# Fitting an antibody to the strands and helices of a PqqD chaperone

How does one binder satisfy two kinds of surface at once? This site, on a PqqD family peptide modification chaperone from Paraliobacillus, combines strands and loops with neighbouring helices. Greasy side chains lie among charges and backbone groups, so an antibody must cover the former without stranding the latter away from water.

Every structure and every effect on binding here is computed, not measured.

The target sequence: MINSQLTNQQMYIQSKDNVIHSNEQKQMVVNMDNGTCYDLGEIGQVIWEVLSMAATIDQIVTILTTEFEVTNEECRSIVEQFITELLATGLIETDQESR

The starting antibody Fv: VH: QVQLVQSGAEVKKPGSSVKVSCKASGGTLSNFIFSWVRQAPGQGLEWMGWIIPDLGVTNYAQKFQGRVIITADESSNTAYMELNSLKSEDTAVYYCAKGIDDDDDDDDYYSARFFAIWGQGTMVTVSS VL: DIVLTQTPLSLPVSLGDQASISCRSSQSLFSVFMGNLLHWYLQKPGQSPKLLIYKASNRASGVPDRFSGSGSGTDFTLKISRVEAEDLGVYFCSQSLGGQPPTFGAGTKLELK

Backbone model:
Amino acid sequence: MINSQLTNQQMYIQSKDNVIHSNEQKQMVVNMDNGTCYDLGEIGQVIWEVLSMAATIDQIVTILTTEFEVTNEECRSIVEQFITELLATGLIETDQESR
Amino acid sequence: QVQLVQSGAEVKKPGSSVKVSCKASGGTLSNFIFSWVRQAPGQGLEWMGWIIPDLGVTNYAQKFQGRVIITADESSNTAYMELNSLKSEDTAVYYCAKGIDDDDDDDDYYSARFFAIWGQGTMVTVSS
Amino acid sequence: DIVLTQTPLSLPVSLGDQASISCRSSQSLFSVFMGNLLHWYLQKPGQSPKLLIYKASNRASGVPDRFSGSGSGTDFTLKISRVEAEDLGVYFCSQSLGGQPPTFGAGTKLELK
């Protein structure tokens, strides 16, 4: 299908005022302004850390395929879905190249 | 094993406020999401909001925004829910609830945001 | 907010019957990292709700194997293979999809004929 709107050139970045909150068992992203929460798995934590700086989907996939020994195609599908979910929640945003 | 013990039933007049307490025993309040859920007589469950005590951050359901205040006192290991400007339709059982936090059963793929442990409930009756 | 629609709302049974309860979500409850974030609770009369099934199909600690959950995305089912007296009460589904307020279904009352 036409996911050509999610181009490999688009950069994504964490929205402001989000922190990782963890206890002995679980990690989640918490928005400090409104208390919105999103649970991270092991892979999700890596993606979140990468998005502390602006990153493209290709850059995220490259890191994940190095760390988790997944196929590129599987990894891309996971990353695209994660990005879509986090955009919908406002926990990440698109980053416009500003120079 | 963590237990959540709530304060006793209350009868209130319209326009007043109620503050329900929820004490964690056999564990600690900190580092968790504590939720408040209510149930009107003969009706379903309705989430009101939560607090993350360690961060001091709250999230409220839009329906209750401006009327509900959820707080936590880590020194007494107790969370509180205050509901202001009470109406007769606020008559309900109010529950505190939390997820699973610290045993072998939660090394799966758990989320802290489902309600594994519930307080016994506090009936609040609002009548003139 | 995510709407969960349970059917039926009332389910009369005889002890020993198989029971089946449906929960349908207004949007997918699948998280790529966490799976299907739909959960089932039982509330017996005068008691607090009690977790039965988490993440669609996992039994909570102490829940008998006659309870099973299935489904994915938007359509979920709770089954009881052989109803016992302690299974009577109201069953609620609930979702905990990230970034969303949690919501509950209206409940299904499992009761004797």
């Amino acid at each position: 299908m036409i996911n050509s709107q999610l181009t490999n050139q688009q950069m994504y970045i964490q929205s402001k005022d989000n922190v990782i909150h963890s206890n002995e068992q679980k990690q989640m992203v918490v928005n400090m302004d409104n208390g919105t929460c999103y649970d991270l798995g092991e892979i999700g934590q890596v993606i979140w850390e990468v998005l502390s700086m602006a990153a493209t989907i290709d850059q995220i996939v490259t890191i994940l395929t190095t760390e988790f020994e997944v196929t590129n195609e599987e990894c891309r599908s996971i990353v695209e879905q994660f990005i879509t979910e986090l955009l919908a929640t406002g926990l990440i945003e698109t980053d416009q190249e500003s120079r | 094993q963590v237990q959540l013990v709530q304060s006793g039933a209350e009868v209130k007049k319209p326009g007043s406020s109620v503050k329900v307490s929820c004490k964690a025993s056999g564990g600690t309040l900190s580092n968790f999401i504590f939720s408040w859920v209510r149930q009107a007589p003969g009706q379903g469950l309705e989430w009101m909001g939560w607090i993350i005590p360690d961060l001091g951050v709250t999230n409220y359901a839009q329906k209750f925004q401006g009327r509900v205040i959820i707080t936590a006192d880590e020194s007494s290991n107790t969370a509180y829910m205050e509901l202001n400007s009470l109406k007769s339709e606020d008559t309900a059982v109010y529950y505190c609830a939390k997820g699973i936090d610290d045993d072998d059963d939660d090394d799966d793929y758990y989320s802290a945001r489902f309600f594994a442990i519930w307080g016994q409930g506090t009936m609040v009756t609002v009548s003139s | 907010d995510i709407v969960l629609t349970q059917t039926p709302l009332s389910l009369p049974v005889s002890l020993g019957d198989q029971a089946s309860i449906s929960c349908r979500s207004s949007q997918s409850l699948f998280s790529v990292f966490m799976g299907n974030l739909l959960h089932w609770y039982l509330q017996k009369p005068g008691q607090s709700p009690k977790l039965l099934i988490y993440k669609a199909s996992n039994r909570a600690s102490g829940v008998p194997d006659r309870f099973s959950g299935s489904g994915s995305g938007t359509d979920f089912t709770l089954k009881i293979s052989r109803v016992e007296a302690e299974d009577l009460g109201v069953y609620f589904c609930s979702q905990s999809l990230g970034g969303q307020p949690p919501t509950f279904g209206a409940g299904t009352k499992l009761e004797l004929k």

Residues are numbered sequentially along each chain, not by an antibody convention. Each variant is made from, and compared with, the best design so far, called the baseline.

## 1. Heavy-chain D101Y/Y109F

In CDR-H3, D101 has no steady target contact and Y109 only grazes target K26. Suppose someone claims these mutations make a better binder. Do you agree?

You should disagree: predicted binding is worse, and the baseline stays. Both new rings lie against K26, and Y101 adds a backbone hydrogen bond to it. These gains do not explain the decline.

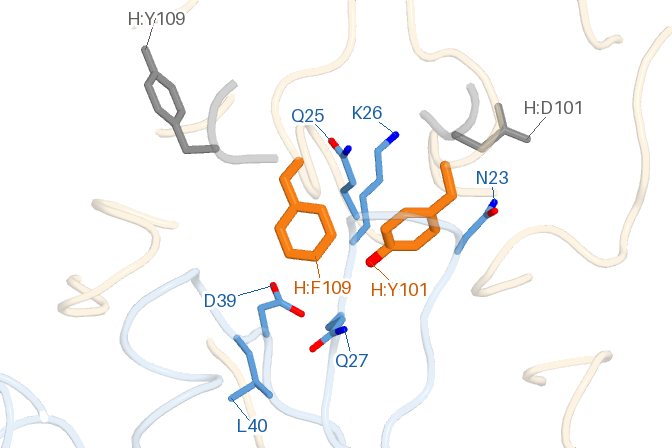
Heavy-chain D101Y/Y109F near target N23, Q25, K26 and D39, with old side chains gray, new ones orange and target residues blue. Each close-up shows one of several predicted models, with close polar atoms joined by dashes; the text goes by what most predictions agree on, which may be fewer bonds.

## 2. Heavy-chain N31D/A112Y

N31 in CDR-H1 brushes target H21 and N23, while A112 in CDR-H3 makes no lasting contact. Is it true that this pair strengthens binding?

True, predicted binding improves, and this becomes the baseline. D31 makes a backbone hydrogen bond to H21, Y112 finds no steady partner, and heavy-chain R113 loses its salt bridge to target D39. The new bond may help, but neither mutation is tested alone.

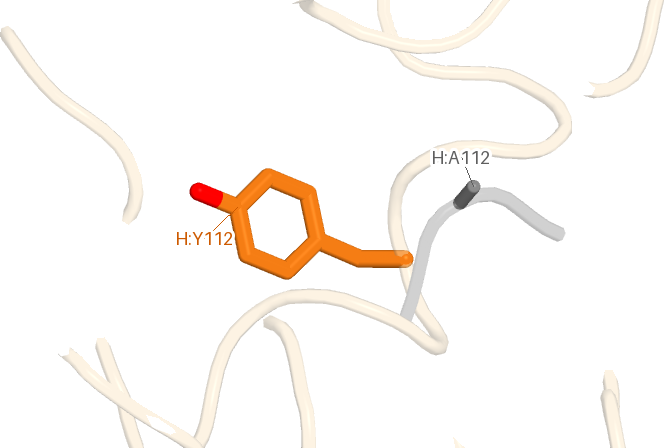
Heavy-chain A112Y, with the old binder laid onto the new pose and no target residue close enough to draw.

## 3. Heavy-chain R113H and light-chain G98P

R113 now lacks a steady contact, and G98 in CDR-L3 skims target C37, Y38 and T89. Do these mutations make the binder less effective?

No, it is predicted to be about equally effective, so the baseline stands. H113 stays unengaged, P98 rests on Y38, and light-chain S31 gains a hydrogen bond to target E85. Hydrogen bonds to the backbone of target G35 and C37 disappear, perhaps cancelling the gains.

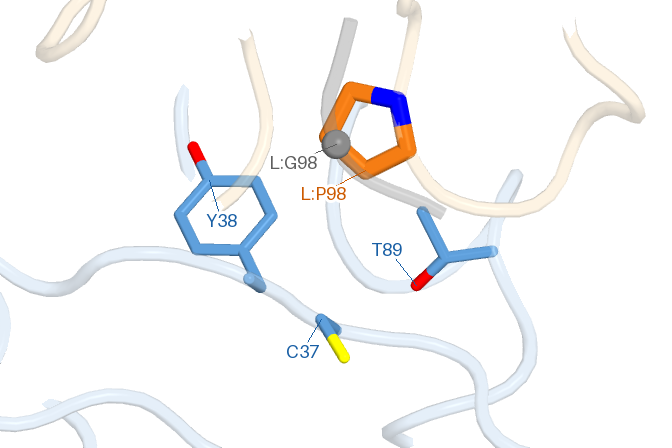
Light-chain G98P beside target C37, Y38 and T89.

## 4. Heavy-chain L55V/S111T

L55 in CDR-H2 lies against target H21, V30 and M32, while S111 hardly reaches target D39. Is the interaction likely to be reinforced?

No, it is predicted to weaken, and both mutations are dropped. T111 remains marginal, and V55 holds none of leucine's contacts. Valine is one carbon shorter and probably cannot reach this largely nonpolar patch.

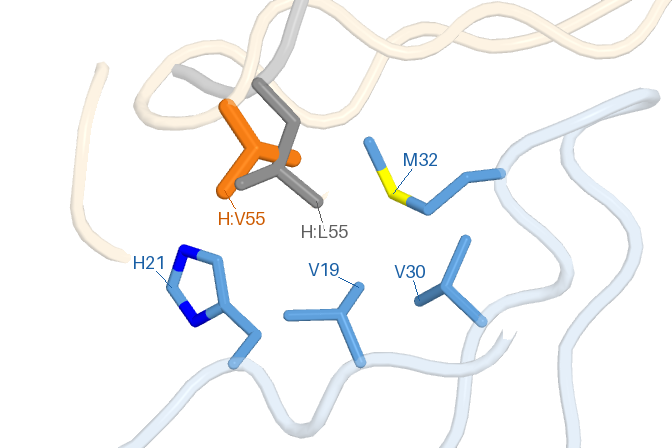
Heavy-chain L55V with target V19, H21, V30 and M32.

## 5. Heavy-chain T58A and light-chain V32F

T58 in CDR-H2 grazes target N34 and G35. V32 in CDR-L1 sits against helical target Q81 and makes a backbone hydrogen bond to E85. Should we worry about changing them?

Yes, binding is predicted to worsen, so the baseline holds. A58 grazes the same residues, while F32 touches target I78 and Q81 without the E85 bond. The ring may be too bulky to seat the loop well.

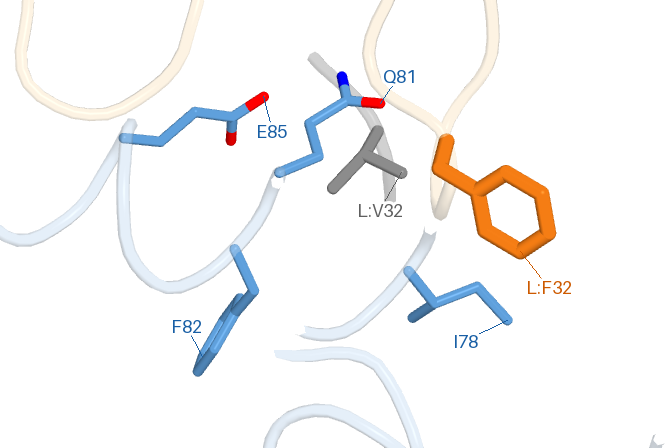
Light-chain V32F with target I78, Q81, F82 and E85.

## 6. Heavy-chain D31H/F32H

D31 has its backbone hydrogen bond to target H21, and F32 covers target S22, N23 and M28. Are two histidines bad news?

Yes, modelled binding suffers, and neither is kept. H31 hydrogen-bonds with S22 and N23, but H32 only brushes H21 and N23. New polar bonds apparently fail to repay the loss of phenylalanine's packing.

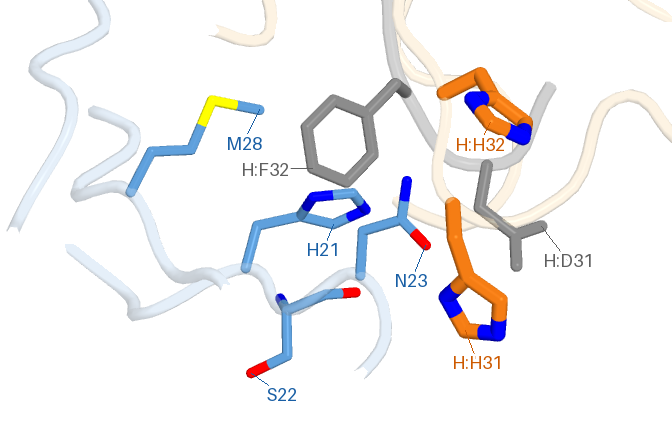
Heavy-chain D31H/F32H with target H21, S22, N23 and M28.

## 7. Heavy-chain Y110F/R113E

Y110 in CDR-H3 leans on target K26 and hydrogen-bonds to its backbone, while R113 has no steady partner. Would you agree that this variant binds better?

The prediction disagrees: it is about equal, and the baseline remains. F110 lacks the bonding hydroxyl but spreads over target Q25, K26 and D39, plausibly an even trade. E113 stays unengaged, which may explain why reversing the charge is tolerated.

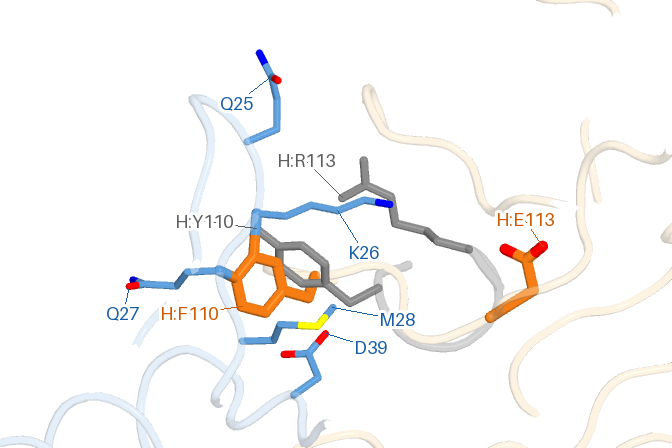
Heavy-chain Y110F/R113E near target Q25, K26 and D39, with the old binder laid onto the new pose.

## 8. Light-chain M34Q/G98P

M34 in CDR-L1 rests on target D39, and G98 lightly touches target C37, Y38 and T89. True or false, binding gets stronger?

True, computed binding improves, and both mutations join the baseline. Q34 stays on D39 and P98 settles on Y38. Light-chain S31 bonds to target E85 and light-chain V32 regains target F82, although a backbone bond to C37 goes. Since G98P also appears in the neutral variant 3, glutamine may make the difference, its amide suiting an acidic neighbour.

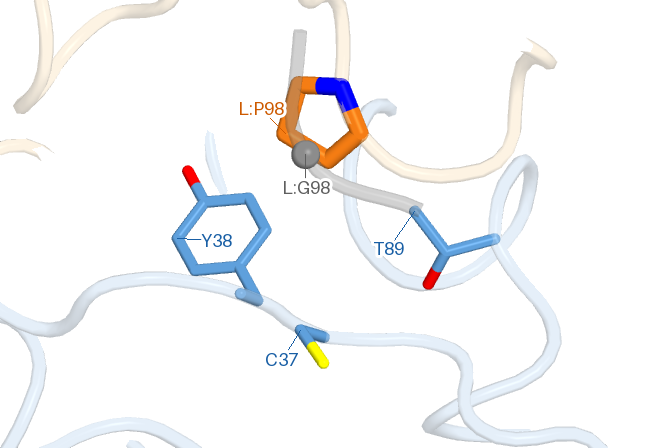
Light-chain G98P with target C37, Y38 and T89.

## 9. Light-chain P98L/G99P

P98 sits on target Y38, while G99 just reaches target T36 and T89. Does shifting the proline along CDR-L3 render the binder less effective?

Yes, it is predicted to be far less effective, and the variant is discarded. L98 meets target C37 instead of Y38, and P99 presses on T89. CDR-L1 loses contacts with target I43, I78 and F82, suggesting that reshaping one loop unseats its neighbour from the helices.

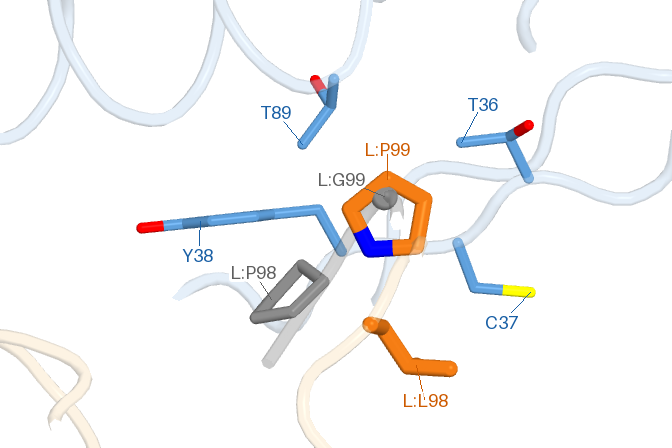
Light-chain P98L/G99P with target T36, C37, Y38 and T89.

## 10. Heavy-chain F32Q and light-chain F33Q

Heavy-chain F32 covers target H21, S22, N23 and M28. Light-chain F33 nestles among target I43, G44, I78 and F82. Are glutamines likely to reinforce the interaction?

No, predicted binding is far worse, and the phenylalanines stay. Q32 has no stable contact, and Q33 retains only F82. A flexible amide is probably a poor substitute for a broad nonpolar ring, though we cannot divide the loss between the two.

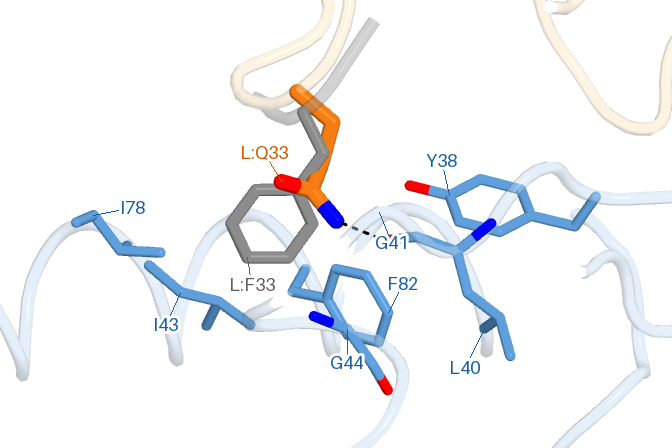
Light-chain F33Q with target Y38, I43, G44, I78 and F82.

## 11. Heavy-chain Y112G/R113P

In this baseline, Y112 lies on target K26 and R113 skims target C37 and D39. Should we fear that glycine and proline will wreck binding?

No, predicted binding is about the same, and the baseline is retained. Neither new residue holds a contact, while heavy-chain S111 picks up D39. The two old side chains seem to contribute little overall.

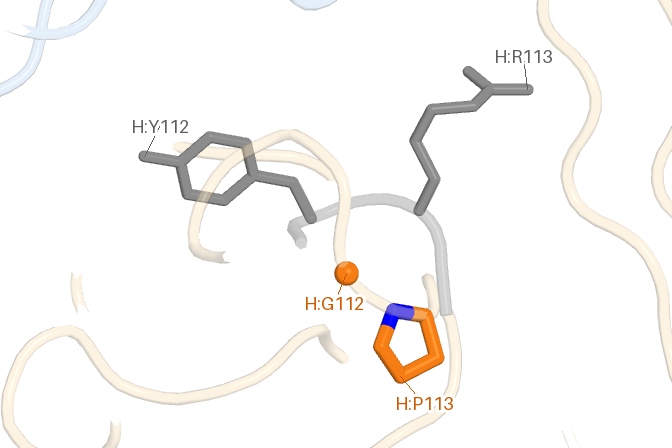
Heavy-chain Y112G/R113P, with the old binder laid onto the new pose and no target residue near enough to draw.

## 12. Heavy-chain R113M and light-chain Q34M

R113 brushes target C37 and D39, and Q34 rests against D39. Do methionines spell trouble?

Yes, modelled binding falls, and both are set aside. M113 has no steady contact, while M34 touches target Y38 and D39. Other variants tolerate replacing R113, so the likelier cause is losing the polar amide beside D39.

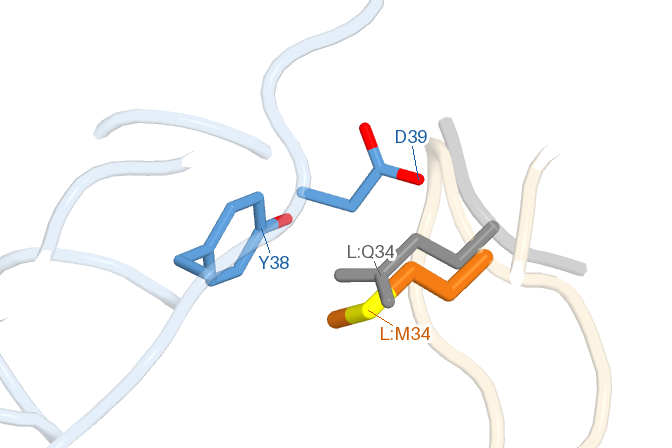
Light-chain Q34M beside target Y38 and D39.

## 13. Heavy-chain I52W and light-chain Q34L

I52 in CDR-H2 meets target V30, and Q34 meets target D39. A colleague expects these hydrophobic replacements to bind better. Do you agree?

You should disagree: predicted binding is far worse, and the baseline stays. The complex cannot be modelled reliably, so there are no new contacts to interpret. Tryptophan may crowd the strands and leucine may suit D39 poorly, but both ideas are conjecture.

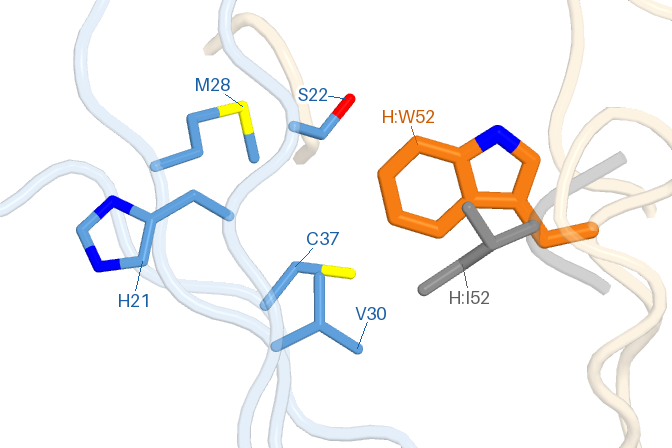
Heavy-chain I52W with target H21, M28, V30 and C37.

## 14. Heavy-chain Y112W/R113F

Y112 leans on target K26, and R113 has only glancing contact with target C37 and D39. Is it true that more aromatic surface strengthens binding?

False here: computed binding is essentially unchanged, and neither mutation is kept. W112 spans target K26, Q27, M28 and D39 and hydrogen-bonds to D39, while F113 finds no partner. Heavy-chain N59 loses target G35, but the contacts do not clearly explain the tie.

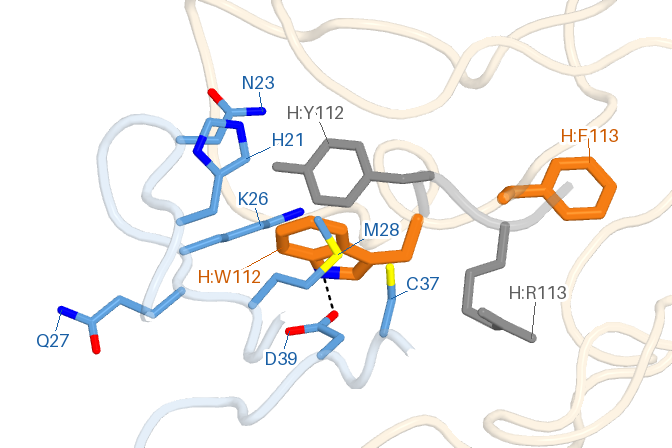
Heavy-chain Y112W/R113F with target K26, Q27, M28, C37 and D39.

## 15. Heavy-chain Y112S and light-chain F30Y

Y112 rests on target K26, while F30 in CDR-L1 grazes target Q81 and E85. Does this pair make the binder less effective?

No, it is predicted to be more effective and becomes the baseline. S112 only skims target M28 and D39, Y30 remains peripheral, and heavy-chain D31 gains packing against target N23. A small residue may let CDR-H1 settle, though F30Y could also contribute.

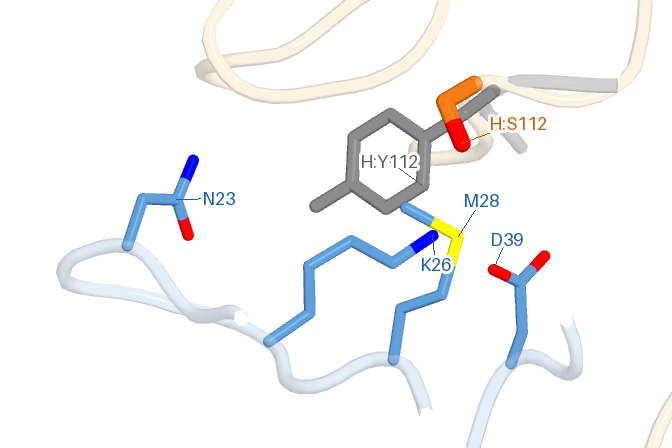
Heavy-chain Y112S with target N23, K26, M28 and D39.

## 16. Heavy-chain F34I/S112Y

F34 in CDR-H1 has no steady target contact, and S112 brushes target M28 and D39. Is this variant likely to reinforce the interaction?

No, it is predicted to undermine it, so the baseline stands. I34 remains unengaged, while Y112 lies on target C37 and bonds to its backbone. Heavy-chain D31 loses its hydrogen bonds to target H21 and N23, which may outweigh that gain.

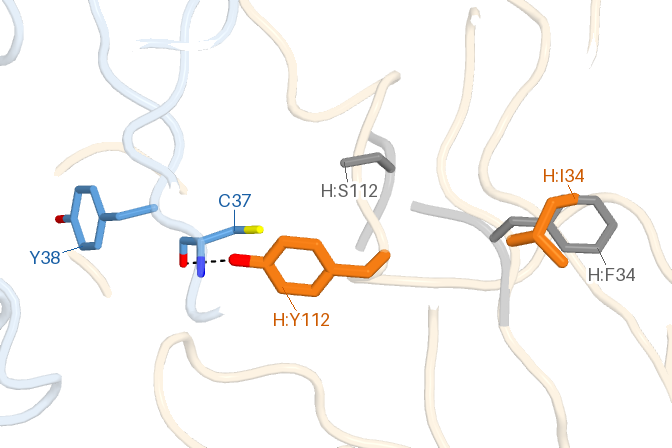
Heavy-chain F34I/S112Y near target C37 and Y38, with the old binder laid onto the new pose.

## 17. Heavy-chain S112Y/A116G

S112 lightly touches target M28 and D39, and A116 in CDR-H3 holds no contact. Is there cause for concern?

Yes, binding is expected to worsen, and the variant is dropped. G116 has no steady partner, while Y112 covers M28, C37 and D39 and bonds to the target backbone at C37. Heavy-chain D31 again releases target H21 and N23, casting suspicion on the shared tyrosine.

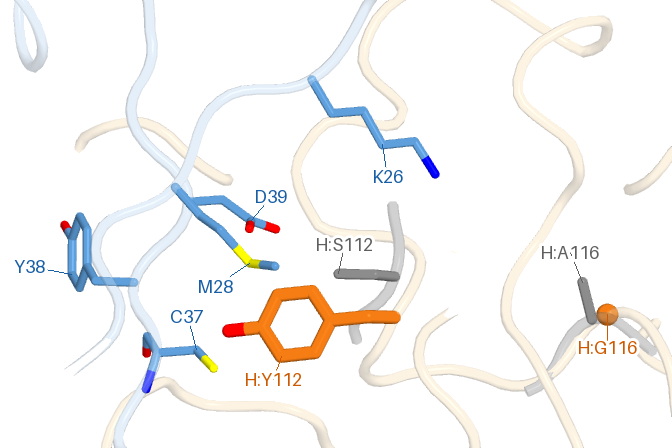
Heavy-chain S112Y/A116G with target M28, C37, Y38 and D39.

## 18. Heavy-chain T28S/S112Y

T28 in CDR-H1 makes no lasting contact, and S112 grazes target M28 and D39. Is this pairing bad news?

Yes, predicted binding suffers, and the baseline holds. S28 stays unengaged, Y112 meets target K26 and M28, and heavy-chain D31 loses its bond to target H21 and its packing on N23. Three declines with different partners implicate S112Y. Yet tyrosine coexists with the H21 bond in variant 2, so its cost probably depends on context.

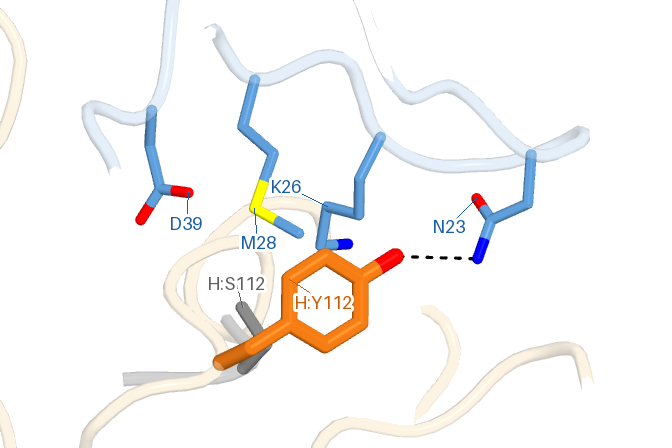
Heavy-chain S112Y with target N23, K26, M28 and D39.

## The resulting design

Variant 15 is the overall best, with a confidently modelled interface and far better predicted binding than the start. It carries heavy-chain N31D/A112S and light-chain F30Y/M34Q/G98P.

Its sequence: VH: QVQLVQSGAEVKKPGSSVKVSCKASGGTLSDFIFSWVRQAPGQGLEWMGWIIPDLGVTNYAQKFQGRVIITADESSNTAYMELNSLKSEDTAVYYCAKGIDDDDDDDDYYSSRFFAIWGQGTMVTVSS VL: DIVLTQTPLSLPVSLGDQASISCRSSQSLYSVFQGNLLHWYLQKPGQSPKLLIYKASNRASGVPDRFSGSGSGTDFTLKISRVEAEDLGVYFCSQSLPGQPPTFGAGTKLELK

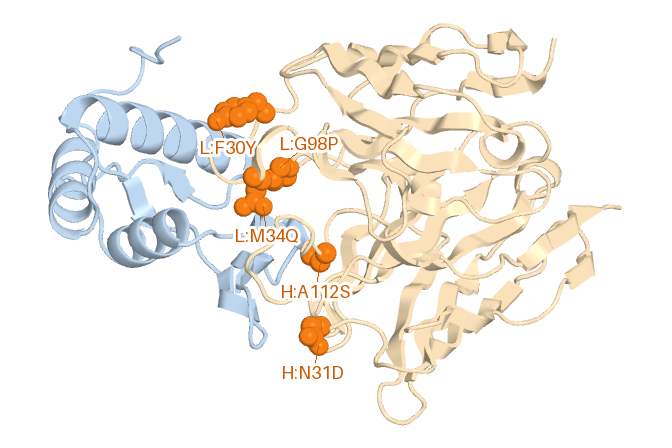
The whole final complex, target pale blue and binder pale orange, with side chains that differ from the start as orange spheres.

## What does this target want?

On the strands and adjoining loops, the predictions favor well-fitted nonpolar side chains: heavy-chain F32 across target H21 to N23 and M28, W50 on C37, and I52, L55 and V57 over V30 and M32. Heavy-chain D31 adds hydrogen bonds to target H21 and N23.

At the helices, they favor light-chain F33 among target I43, I47, I78 and F82, flanked by compact V32, with S31 bonding to target E85. Between these regions, they favor polar light-chain Q34 at target D39 and light-chain P98 on target Y38.

Heavy-chain position 113 tolerates varied chemistry, and serine appears preferable to tyrosine at 112. Because mutations come in pairs, individual preferences remain inferences. The predictions argue against making the contacting phenylalanines polar, shortening heavy-chain L55, enlarging heavy-chain I52 or light-chain V32, shifting the CDR-L3 proline from position 98, or adding CDR-H3 bulk merely to gain contacts.